The target was a plasmid stabilization protein from Candidatus Woykebacteria.

Target sequence: MIVRITRRAEKELEALAPTIRAKVWKHIHTLETFPYPKGSVKLKGSGDIYRIRVGNYRILYIPNKNKISVMRIRHRREAYR

Starting nanobody, numbered sequentially: QVQLQESGGGLVQPGGSLRLSCAASGSNLSDYILGWYRQPPGKQREWVATIFRNGFTVYADSVKGRFAISRDNAKNTVYLQMNDLKPEDTAVYYCNAYDGSPSSWGQGTQVTVSS

Predicted structure:
């Protein structure tokens, strides 16, 4: 699978502190091999959107046949905005 | 849509260096987040490095400190400087953009590290 990223998620990633940004980005690429790791949760009523945790952040993504589309990167306190 | 062409591979001894190039056409590379990937013999393609639009870089742990990704927007080209090469770096190397466009992988460029 290959990672893709939306403009919204790109801006959210770029706004993270450099150390956290690197940690999140590395973790996102693990989804290329294991798109449904333990702890990944399918969000109810949101189509095929999944959520996984990296530290205090939530990564919202859509796994497709050959792609992992990263939709959002949200702090856990802000995930419902 | 952007088309990407890799070059600069070759045969090198352990500890050696190579610089890979990724030339773009059809679009300006300045508009993209860019990455290098590699496919070792008999293994799946794996991520190596990314350069973000603002110049921030991230590397896989296996190459951090040895590889450097950079971009020259005037030449519409992305580079991967590979230093202190090891046999496990042997792979076909590919570049790709993260912009959501469907892309077929190019032919890549072969890097062989052998003593």
């Amino acid at each position: 699978m290959i990672v893709r990223i939306t403009r919204r998620a790109e801006k959210e990633l770029e706004a993270l502190a450099p150390t956290i940004r690197a940690k999140v980005w590395k973790h996102i690429h693990t989804l290329e091999t294991f798109p449904y790791p333990k702890g990944s949760v399918k969000l109810k009523g949101s189509g095929d959107i999944y959520r996984i945790r990296v530290g205090n952040y939530r990564i919202l993504y859509i796994p497709n046949k050959n792609k992992i589309s990263v939709m959002r990167i949200r702090h856990r306190r802000e995930a419902y905005r | 849509q952007v088309q990407l062409q890799e070059s600069g591979g070759g045969l090198v001894q352990p500890g050696g260096s190579l610089r890979l190039s990724c030339a773009a056409s059809g679009s300006n590379l300045s508009d993209y987040i860019l990455g290098w990937y590699r496919q070792p013999p008999g293994k799946q393609r794996e991520w190596v490095a990314t350069i973000f639009r603002n110049g921030f870089t991230v590397y896989a742990d296996s190459v951090k400190g040895r590889f450097a990704i950079s971009r020259d927007n005037a030449k519409n080209t992305v580079y991967l400087q590979m230093n202190d090469l090891k046999p496990e770096d042997t792979a076909v190397y590919y570049c790709n953009a993260y912009d959501g466009s469907p892309s077929s992988w190019g032919q890549g460029t072969q890097v062989t590290v052998s003593s």

All structures and binding outcomes here were computed, and none was measured in the lab.

## Mutant 1

The binder received p.Phe56Ile, p.Tyr98Leu and p.Pro102Gln. In CDR2, Phe56 had rested on the target's Pro18 and Arg21. In CDR3, Tyr98 had touched the target's Val3 and Trp25 and hydrogen-bonded to His29 and the Ile5 backbone, while Pro102 grazed Arg4.

With these edits, the nanobody became a much weaker binder in the prediction. Leu98 lay against only the target's Ile5, and Ile56 just brushed Arg21. Losing the tyrosine's reach and hydrogen bonds may have contributed.

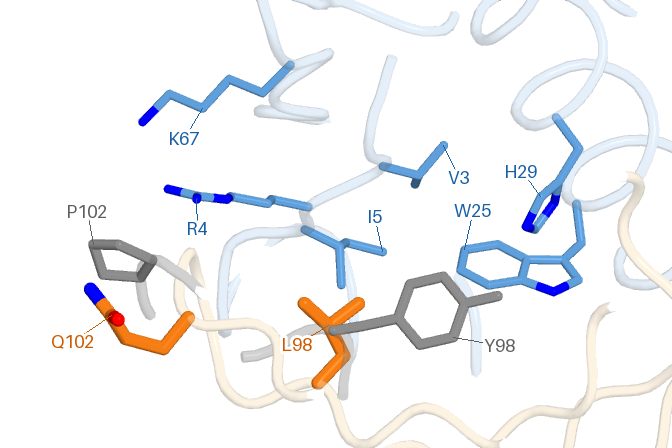
Edits p.Tyr98Leu and p.Pro102Gln near the target's Arg4, Ile5 and Trp25, with old side chains gray, new ones orange and target residues blue. These views use one predicted model apiece and draw its polar contacts as dashes; the discussion ignores those that don't recur across predictions.

## Mutant 2

The starting design, still the working design, took p.Phe56Leu, p.Ser101Gly and p.Pro102Asp. Phe56 had covered the target's Pro18 and Arg21, and Ser101 had made a backbone hydrogen bond to Arg4, which Pro102 skimmed.

These edits seemed to diminish predicted affinity sharply. Asp102 formed a salt bridge with the target's Arg4, but the pose shifted and the binder's Asp61 lost its bridge to Lys26. Removing proline and adding glycine may have loosened CDR3.

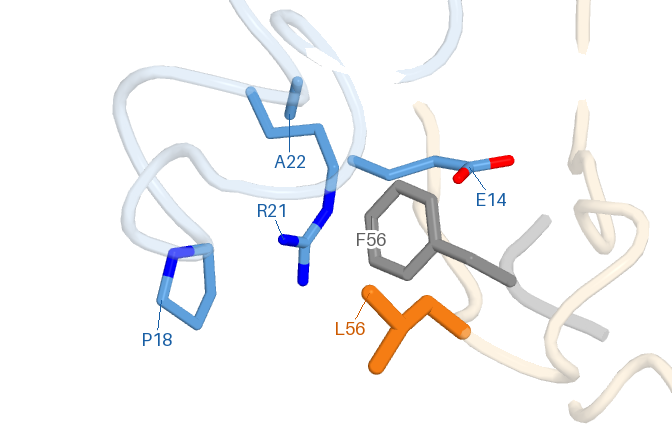
Edit p.Phe56Leu beside the target's Pro18 and Arg21.

## Mutant 3

Next came p.Asn28Pro, p.Asn54Asp and p.Phe56Leu. Asn28 in CDR1 had no lasting target contact, Asn54 grazed the target's Glu14 and Arg21, and Phe56 sat on Pro18 and Arg21.

If these edits were made, binding was likely to be comparable, so they were not kept. Asp54 paired with the target's Arg21, and Leu56 preserved the phenylalanine's contacts. Lost hydrogen bonds to the target's His29 perhaps offset the new salt bridge.

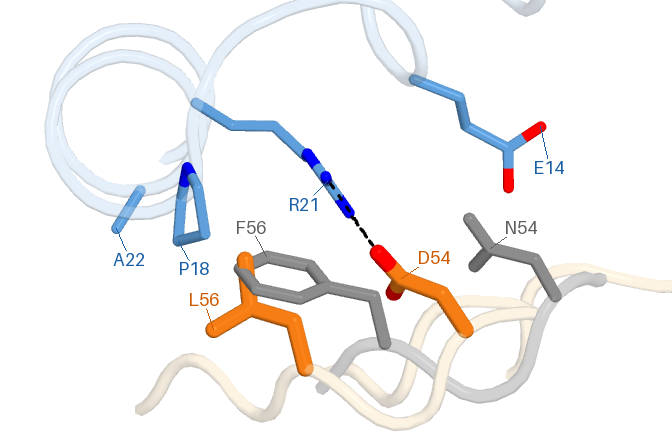
Edits p.Phe56Leu and p.Asn54Asp near the target's Glu14, Pro18 and Arg21.

## Mutant 4

This mutant combined p.Ile33His, p.Asn54Arg and p.Pro102Trp. Ile33 in CDR1 had leaned on the target's Glu10, while Asn54 brushed Glu14 and Arg21 and Pro102 brushed Arg4.

Relative to the working design, predicted binding deteriorated badly. The binder could not be placed reliably, so its contacts offered no explanation. Repulsion between Arg54 and the target's Arg21 was one possibility.

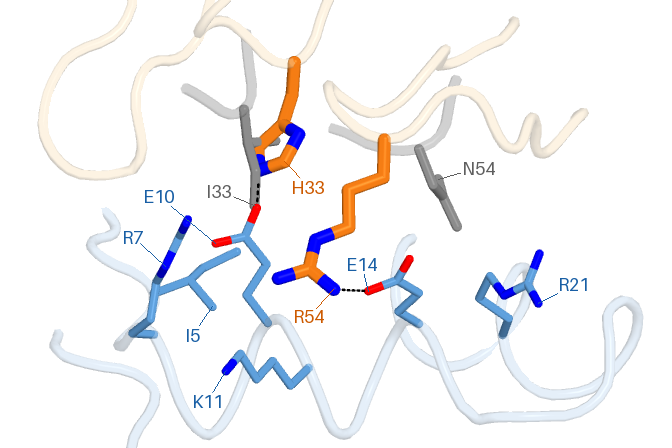
Edits p.Asn54Arg and p.Ile33His with the target's Glu10, Glu14 and Arg21.

## Mutant 5

The edits were p.Thr50Phe, p.Phe56Tyr and p.Pro102Ala. Thr50 in CDR2 had nestled against the target's Trp25 and hydrogen-bonded to it. Phe56 had touched the target's Pro18 and Arg21, and Pro102 had skimmed Arg4.

Once they were introduced, the modelled binder became far weaker. Phe50 met the target's Trp25 and His29 without a hydrogen bond, Tyr56 left Pro18, and the pose moved. A bulky ring probably fitted poorly in the threonine's space.

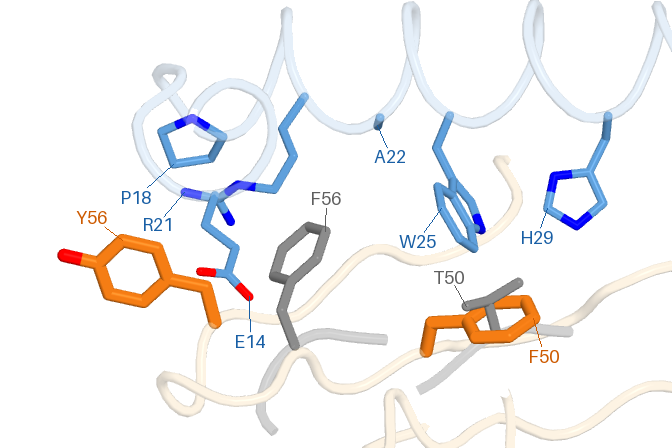
Edits p.Phe56Tyr and p.Thr50Phe near the target's Arg21, Trp25 and His29.

## Mutant 6

Here the edits were p.Asn54Asp, p.Tyr98Arg and p.Ser101Arg. Asn54 had grazed the target's Glu14 and Arg21, Tyr98 had spanned Val3, Ile5, Trp25 and His29, and Ser101 had made a backbone hydrogen bond to Arg4.

The set seemed to enhance predicted affinity, and this mutant became the working design. Asp54 bridged to the target's Arg21, despite lying near the like-charged Glu14. Arg98 lay along the target's Ile5 and Trp25 and hydrogen-bonded to the Val3 backbone, while Arg101 only brushed Arg4. The binder's Ile33, Phe52 and Arg53 also gained contact with Glu14.

Arginine's long stem and polar tip plausibly suited a site offering both an aromatic ring and exposed backbone, though no edit was tested alone.

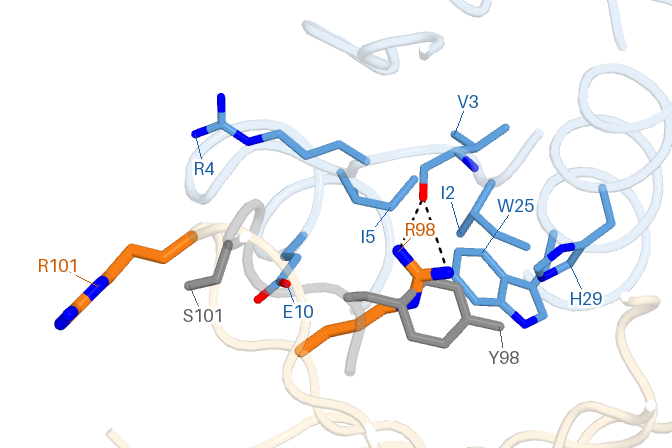
Edits p.Tyr98Arg and p.Ser101Arg near the target's Val3, Arg4, Ile5 and Trp25.

## Mutant 7

The new working design received p.Phe56Leu, p.Asp99Leu and p.Gly100Ser. Phe56 had covered the target's Pro18, Arg21 and Ala22. Asp99 and Gly100 had made backbone hydrogen bonds to the target's Glu10, and Gly100 another to Arg4.

With these edits, binding was expected to be poorer. Leu99 and Ser100 touched the target only lightly, and those hydrogen bonds vanished. Glycine can adopt backbone angles that other residues resist, which may have mattered here.

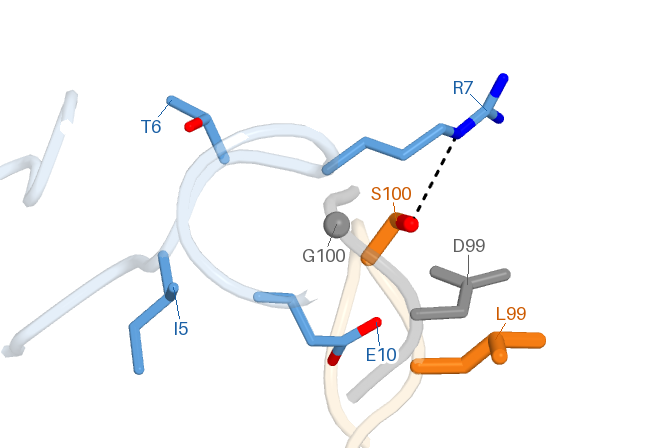
Edits p.Gly100Ser and p.Asp99Leu beside the target's Arg7 and Glu10.

## Mutant 8

This mutant carried p.Phe56Met, p.Tyr59Ser and p.Asp99Glu. Phe56 had lain on the target's Pro18, Arg21 and Ala22, Tyr59 had skimmed Lys26, and Asp99 had bonded to Glu10 through the backbone.

Predicted binding stayed about level with the working design, which was retained. Met56 kept the same partners, suggesting that a flexible hydrophobic chain could replace the ring. Glu99 lost its bond to the target's Glu10, while the binder's Tyr37 regained one to His29.

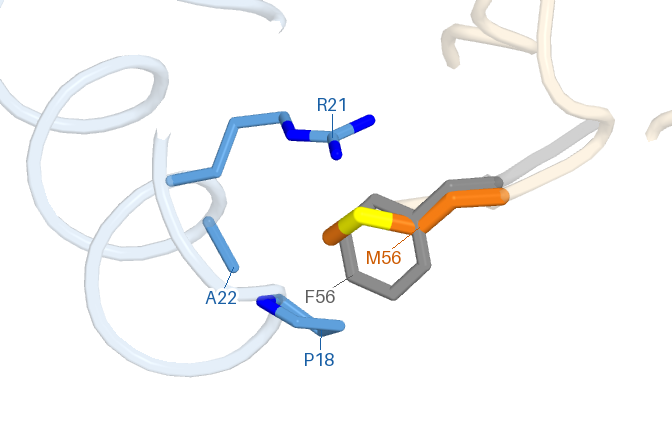
Edit p.Phe56Met with the target's Pro18, Arg21 and Ala22.

## Mutant 9

The next edits were p.Ile33Met, p.Phe52Leu and p.Pro102Arg. Ile33 had touched the target's Glu10 and Glu14, and Phe52 in CDR2 had spread across Leu13, Glu14, Arg21 and Trp25. Pro102 had no persistent partner.

They made the nanobody a much weaker binder in the model. Met33 touched the target's Trp25 instead of the glutamates, and Leu52 no longer reached Leu13 or Glu14. Leucine was probably too small to fill the space between these helical residues.

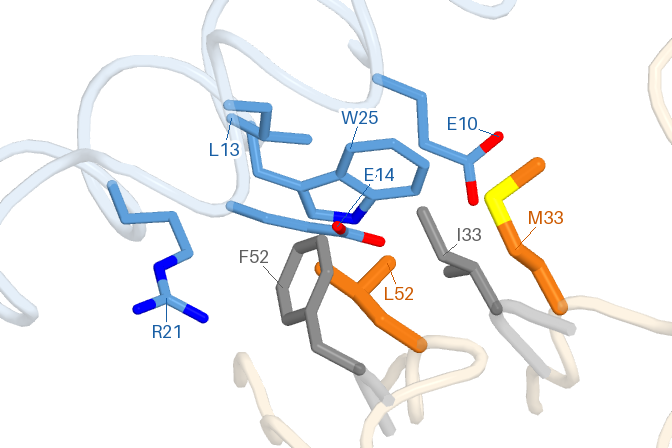
Edits p.Phe52Leu and p.Ile33Met near the target's Leu13, Glu14 and Trp25.

## Mutant 10

This mutant brought together p.Phe56Leu, p.Tyr59Thr and p.Ser103Ile. Phe56 had rested on the target's Pro18, Arg21 and Ala22, Tyr59 had grazed Lys26, and Ser103 in CDR3 had no regular contact.

The edits appeared to enhance computed affinity, and all were carried into the working design. Leu56 held the target's Pro18 and Arg21, Thr59 still grazed Lys26, and Ile103 lightly touched Ile2, Val3 and Arg4. In the framework, Tyr37 regained its hydrogen bond to the target's His29, and Gln44 bonded to the Met1 backbone.

Leu56 had also appeared in level and weaker mutants, so it hardly explained the gain alone. Ile103 may have helped settle the binder against the target's N-terminal strand.

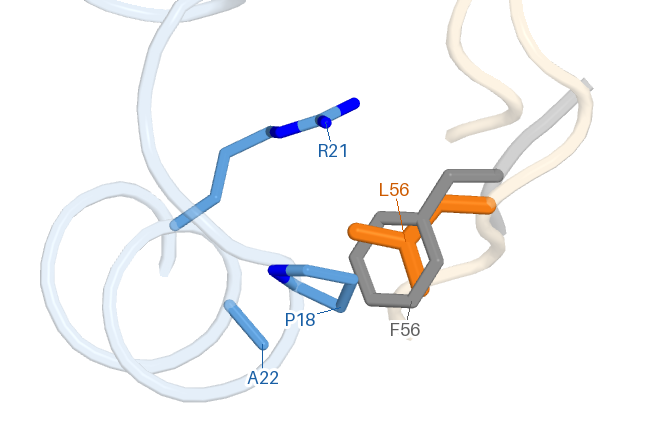
Edit p.Phe56Leu against the target's Pro18, Arg21 and Ala22.

## Mutant 11

CDR3 then took p.Asp99Arg, p.Gly100Asp and p.Ile103Thr. Asp99 and Gly100 had made backbone hydrogen bonds to the target's Glu10, and Ile103 had brushed Ile2, Val3 and Arg4.

If these edits were made, binding was likely to be poorer. Asp100 lay against the target's Arg7, but the Glu10 bonds disappeared, Thr103 lost contact, and the binder's Tyr37 lost its bonds to His29 and Glu32. Seemingly complementary charges apparently could not replace the loop's original fit.

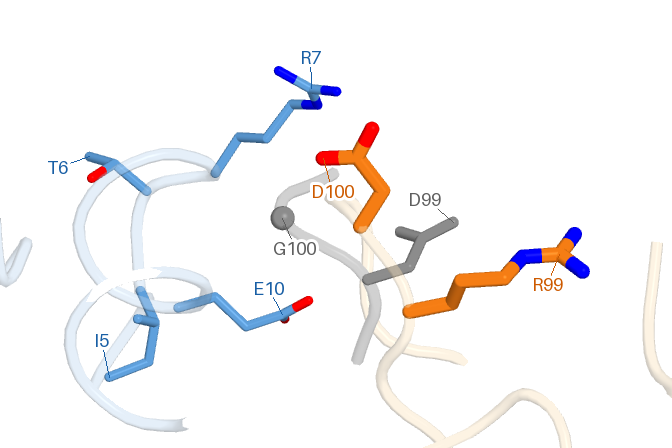
Edits p.Gly100Asp and p.Asp99Arg near the target's Arg7 and Glu10.

## Mutant 12

CDR2 received p.Thr50Ile, p.Asp54Gly and p.Val58Ala. Thr50 had hydrogen-bonded to the target's Trp25, Asp54 had paired with Arg21, and Val58 had touched Ala22, Trp25 and Lys26.

Against the working design, predicted binding deteriorated. The pose shifted, Ile50 met the target's Trp25 without a hydrogen bond, and Ala58 touched Arg21 and Ala22. Gly54's backbone bond to the target's Glu14 probably did not compensate for the lost salt bridge and packing.

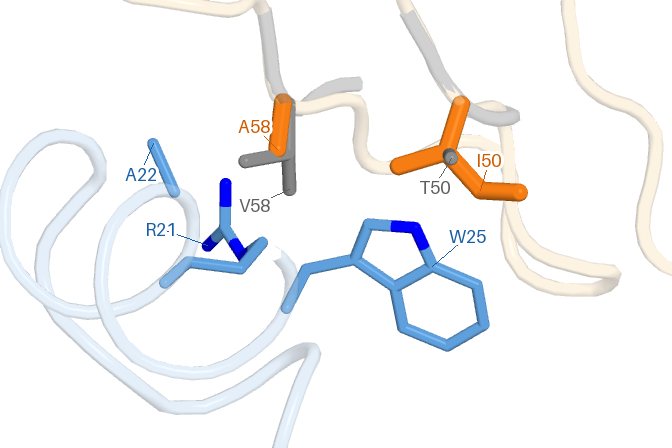
Edits p.Val58Ala and p.Thr50Ile near the target's Ala22 and Trp25, with the old binder laid onto the new pose.

## Mutant 13

The edits were p.Thr50Met, p.Asp99Pro and p.Pro102Tyr. Thr50 had hydrogen-bonded to the target's Trp25, Asp99 had made a backbone bond to Glu10, and Pro102 had grazed Arg4.

Once they were in place, the nanobody became a weaker predicted binder. Met50 kept contact with the target's Trp25 but had no hydroxyl to bond with it. Pro99, lacking a backbone NH, only brushed the target's Arg7 and Glu10. Either lost bond could have contributed.

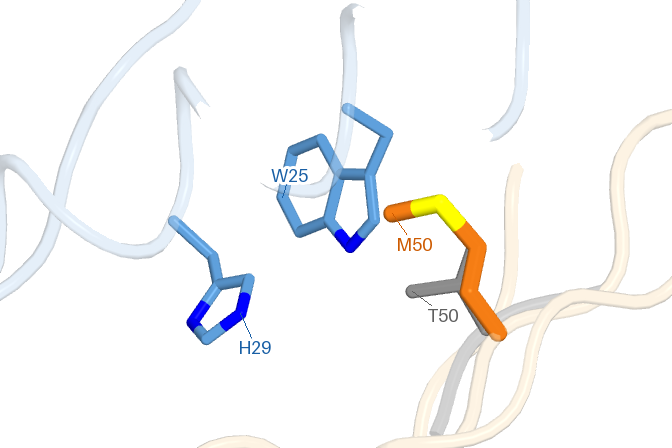
Edit p.Thr50Met beside the target's Trp25 and His29.

## Mutant 14

This mutant combined p.Asp54Leu, p.Val58Lys and p.Gly100Asp. Asp54 had bridged to the target's Arg21, Val58 had sat against Ala22, Trp25 and Lys26, and Gly100 had bonded to Glu10.

The combination seemed to diminish predicted affinity greatly. No trustworthy pose emerged, so the cause stayed uncertain. Leucine could not form the salt bridge, and Lys58 may have been repelled by the target's Lys26.

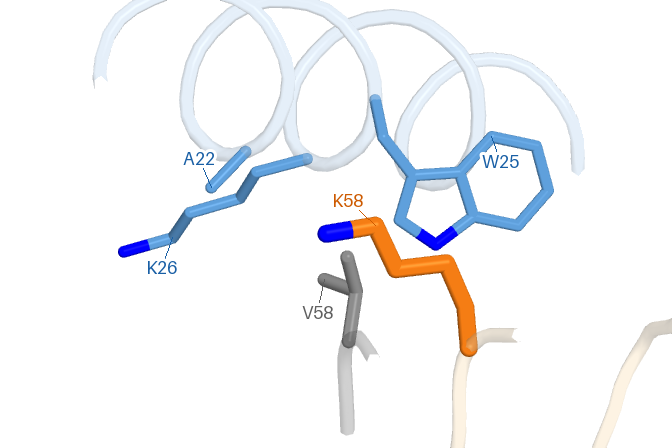
Edit p.Val58Lys with the target's Ala22, Trp25 and Lys26.

## Mutant 15

Next were p.Ile33Lys, p.Arg53His and p.Arg98Tyr. Ile33 had touched the target's Glu10 and Glu14, and Arg53 in CDR2 had formed salt bridges with both. Arg98 had engaged the target's Trp25 and Val3 backbone.

With these edits, binding was expected to be far poorer. Lys33 took over the bridges to both glutamates, but His53 lost contact and the restored Tyr98 only skimmed the target. Supplying the charge from another position was apparently not enough.

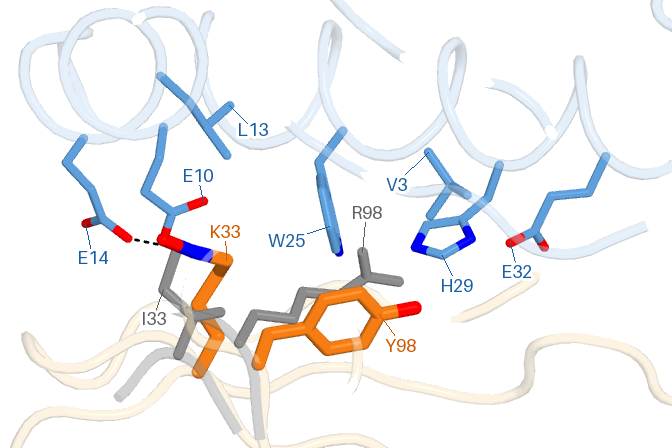
Edits p.Arg98Tyr and p.Ile33Lys near the target's Val3, Glu10, Glu14 and Trp25.

## Mutant 16

The binder took p.Asp54Glu, p.Gly100Asn and p.Pro102Gln. Asp54 had paired with the target's Arg21, Gly100 had bonded to Glu10, and Pro102 had brushed Arg4.

Relative to the working design, computed binding deteriorated steeply. Glu54 paired with the target's Arg7 instead, Asn100 lost the Glu10 bond, and Gln102 grazed Ile2. The switch of partners suggested a rearranged interface, though each edit was chemically modest.

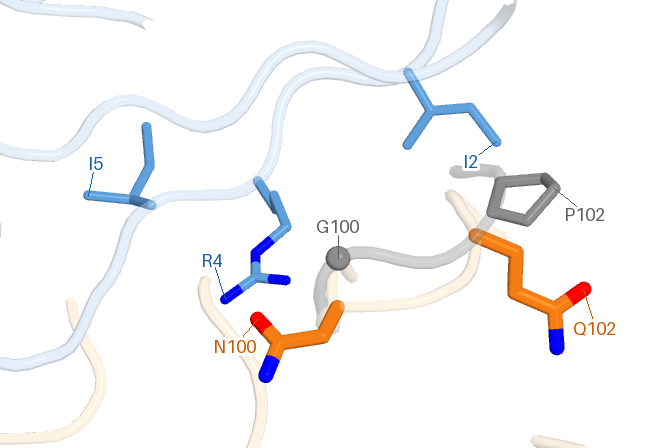
Edits p.Gly100Asn and p.Pro102Gln near the target's Ile2, Arg4 and Ile5, with the old binder laid onto the new pose.

## Mutant 17

Lysines arrived through p.Ile33Lys, p.Phe52Lys and p.Arg53Lys. Ile33 and Arg53 had engaged the target's Glu10 and Glu14, and Phe52 had covered Leu13, Glu14, Arg21 and Trp25.

The nanobody became a much weaker binder in the prediction. Its placement was too uncertain to read contacts from. Despite the nearby glutamates, Lys52 probably suited the target's Leu13, Trp25 and positive Arg21 poorly.

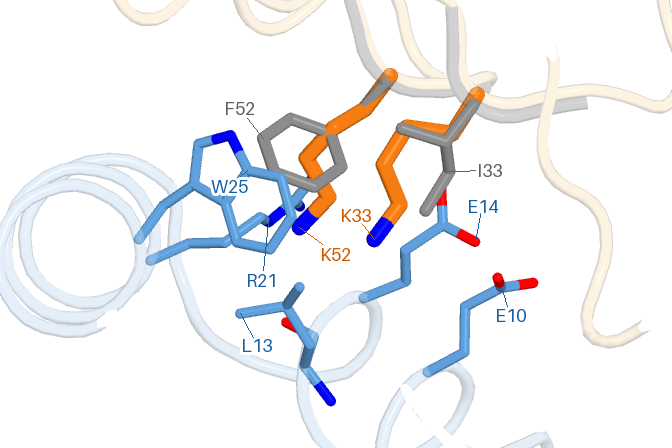
Edits p.Phe52Lys and p.Ile33Lys near the target's Leu13, Glu14 and Trp25, with the mutant laid onto the earlier design's pose.

## Mutant 18

This mutant carried p.Leu56Pro, p.Val58Ile and p.Gly100Ser. Leu56 had touched the target's Pro18 and Arg21, Val58 had met Ala22, Trp25 and Lys26, and Gly100 had bonded to Glu10.

These edits seemed to diminish modelled affinity. Ile58 kept valine's partners, but Pro56 no longer reached the target's Arg21, and Ser100 traded the Glu10 bond for contact with Arg7. Those losses looked the likelier causes.

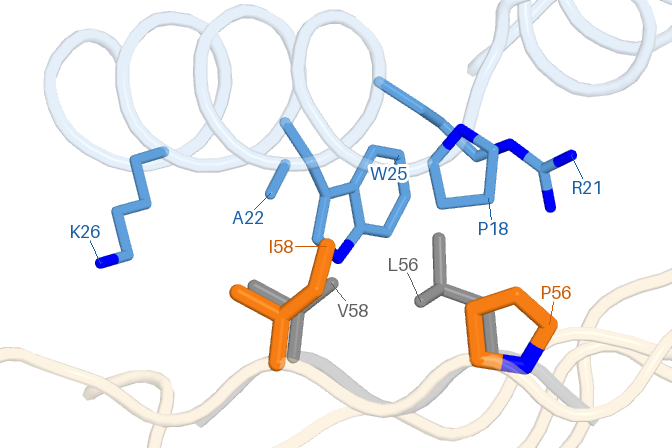
Edits p.Val58Ile and p.Leu56Pro along the target's Pro18, Arg21, Ala22 and Trp25.

## Mutant 19

The edits were p.Ile33Met, p.Arg98Val and p.Gly100His. Ile33 had leaned on the target's Glu10 and Glu14, Arg98 had engaged Trp25 and the Val3 backbone, and Gly100 had bonded to Glu10.

If they were made, binding was likely to be poorer. Met33 additionally reached the target's Leu13 and Trp25, and His100 hydrogen-bonded to Arg7 and the Ile5 backbone. However, Val98 lost the Val3 bond, and the binder's Tyr37 lost its bonds to His29 and Glu32. The new contacts apparently did not repay these losses.

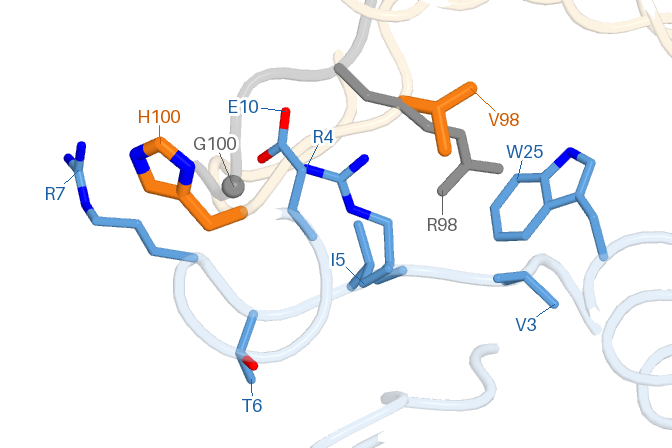
Edits p.Gly100His and p.Arg98Val near the target's Val3, Ile5, Arg7 and Trp25.

## The final design

Mutant 10 was the best overall, with a confidently modelled interface and far better predicted binding than the start. It carried p.Asn54Asp, p.Phe56Leu, p.Tyr59Thr, p.Tyr98Arg, p.Ser101Arg and p.Ser103Ile.

Final sequence: QVQLQESGGGLVQPGGSLRLSCAASGSNLSDYILGWYRQPPGKQREWVATIFRDGLTVTADSVKGRFAISRDNAKNTVYLQMNDLKPEDTAVYYCNARDGRPISWGQGTQVTVSS

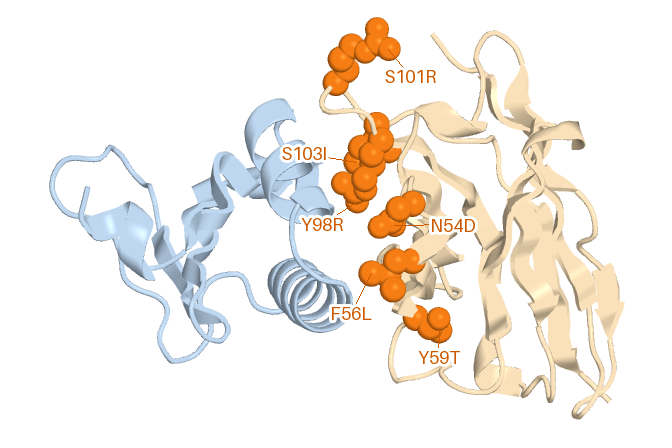
The final complex, with the target pale blue, the binder pale orange and side chains that differ from the start as orange spheres.

## What this target wants

Because edits always came in groups, these preferences were inferences. The predictions favored surrounding the target's Trp25 with an aromatic Trp47 and Phe52, a small hydrogen-bonding Thr50, a compact hydrophobic Val58, and Arg98, which also reached the target's Val3 backbone. At binder position 56, leucine, phenylalanine and methionine could each cover the target's Pro18 and Arg21.

Around that core, they favored well-placed charges: the binder's Arg53, supported by hydrophobic Ile33, against the target's Glu10 and Glu14, Asp54 against Arg21, and Asp61 against Lys26. The binder's Tyr37 bonded to the target's His29 and Glu32, while Gln44, Arg45 and Trp105 held the target's N-terminus.

The predictions argued against large nonpolar side chains at binder position 50, losing the ring at 52, and positive charge at 54 or 58. In CDR3 they favored an acidic residue at 99 and keeping Gly100 and Pro102. Every mutant that replaced either of those two was predicted to bind worse, even though the proline scarcely met the target, which suggested that the loop's shape mattered more than extra contacts.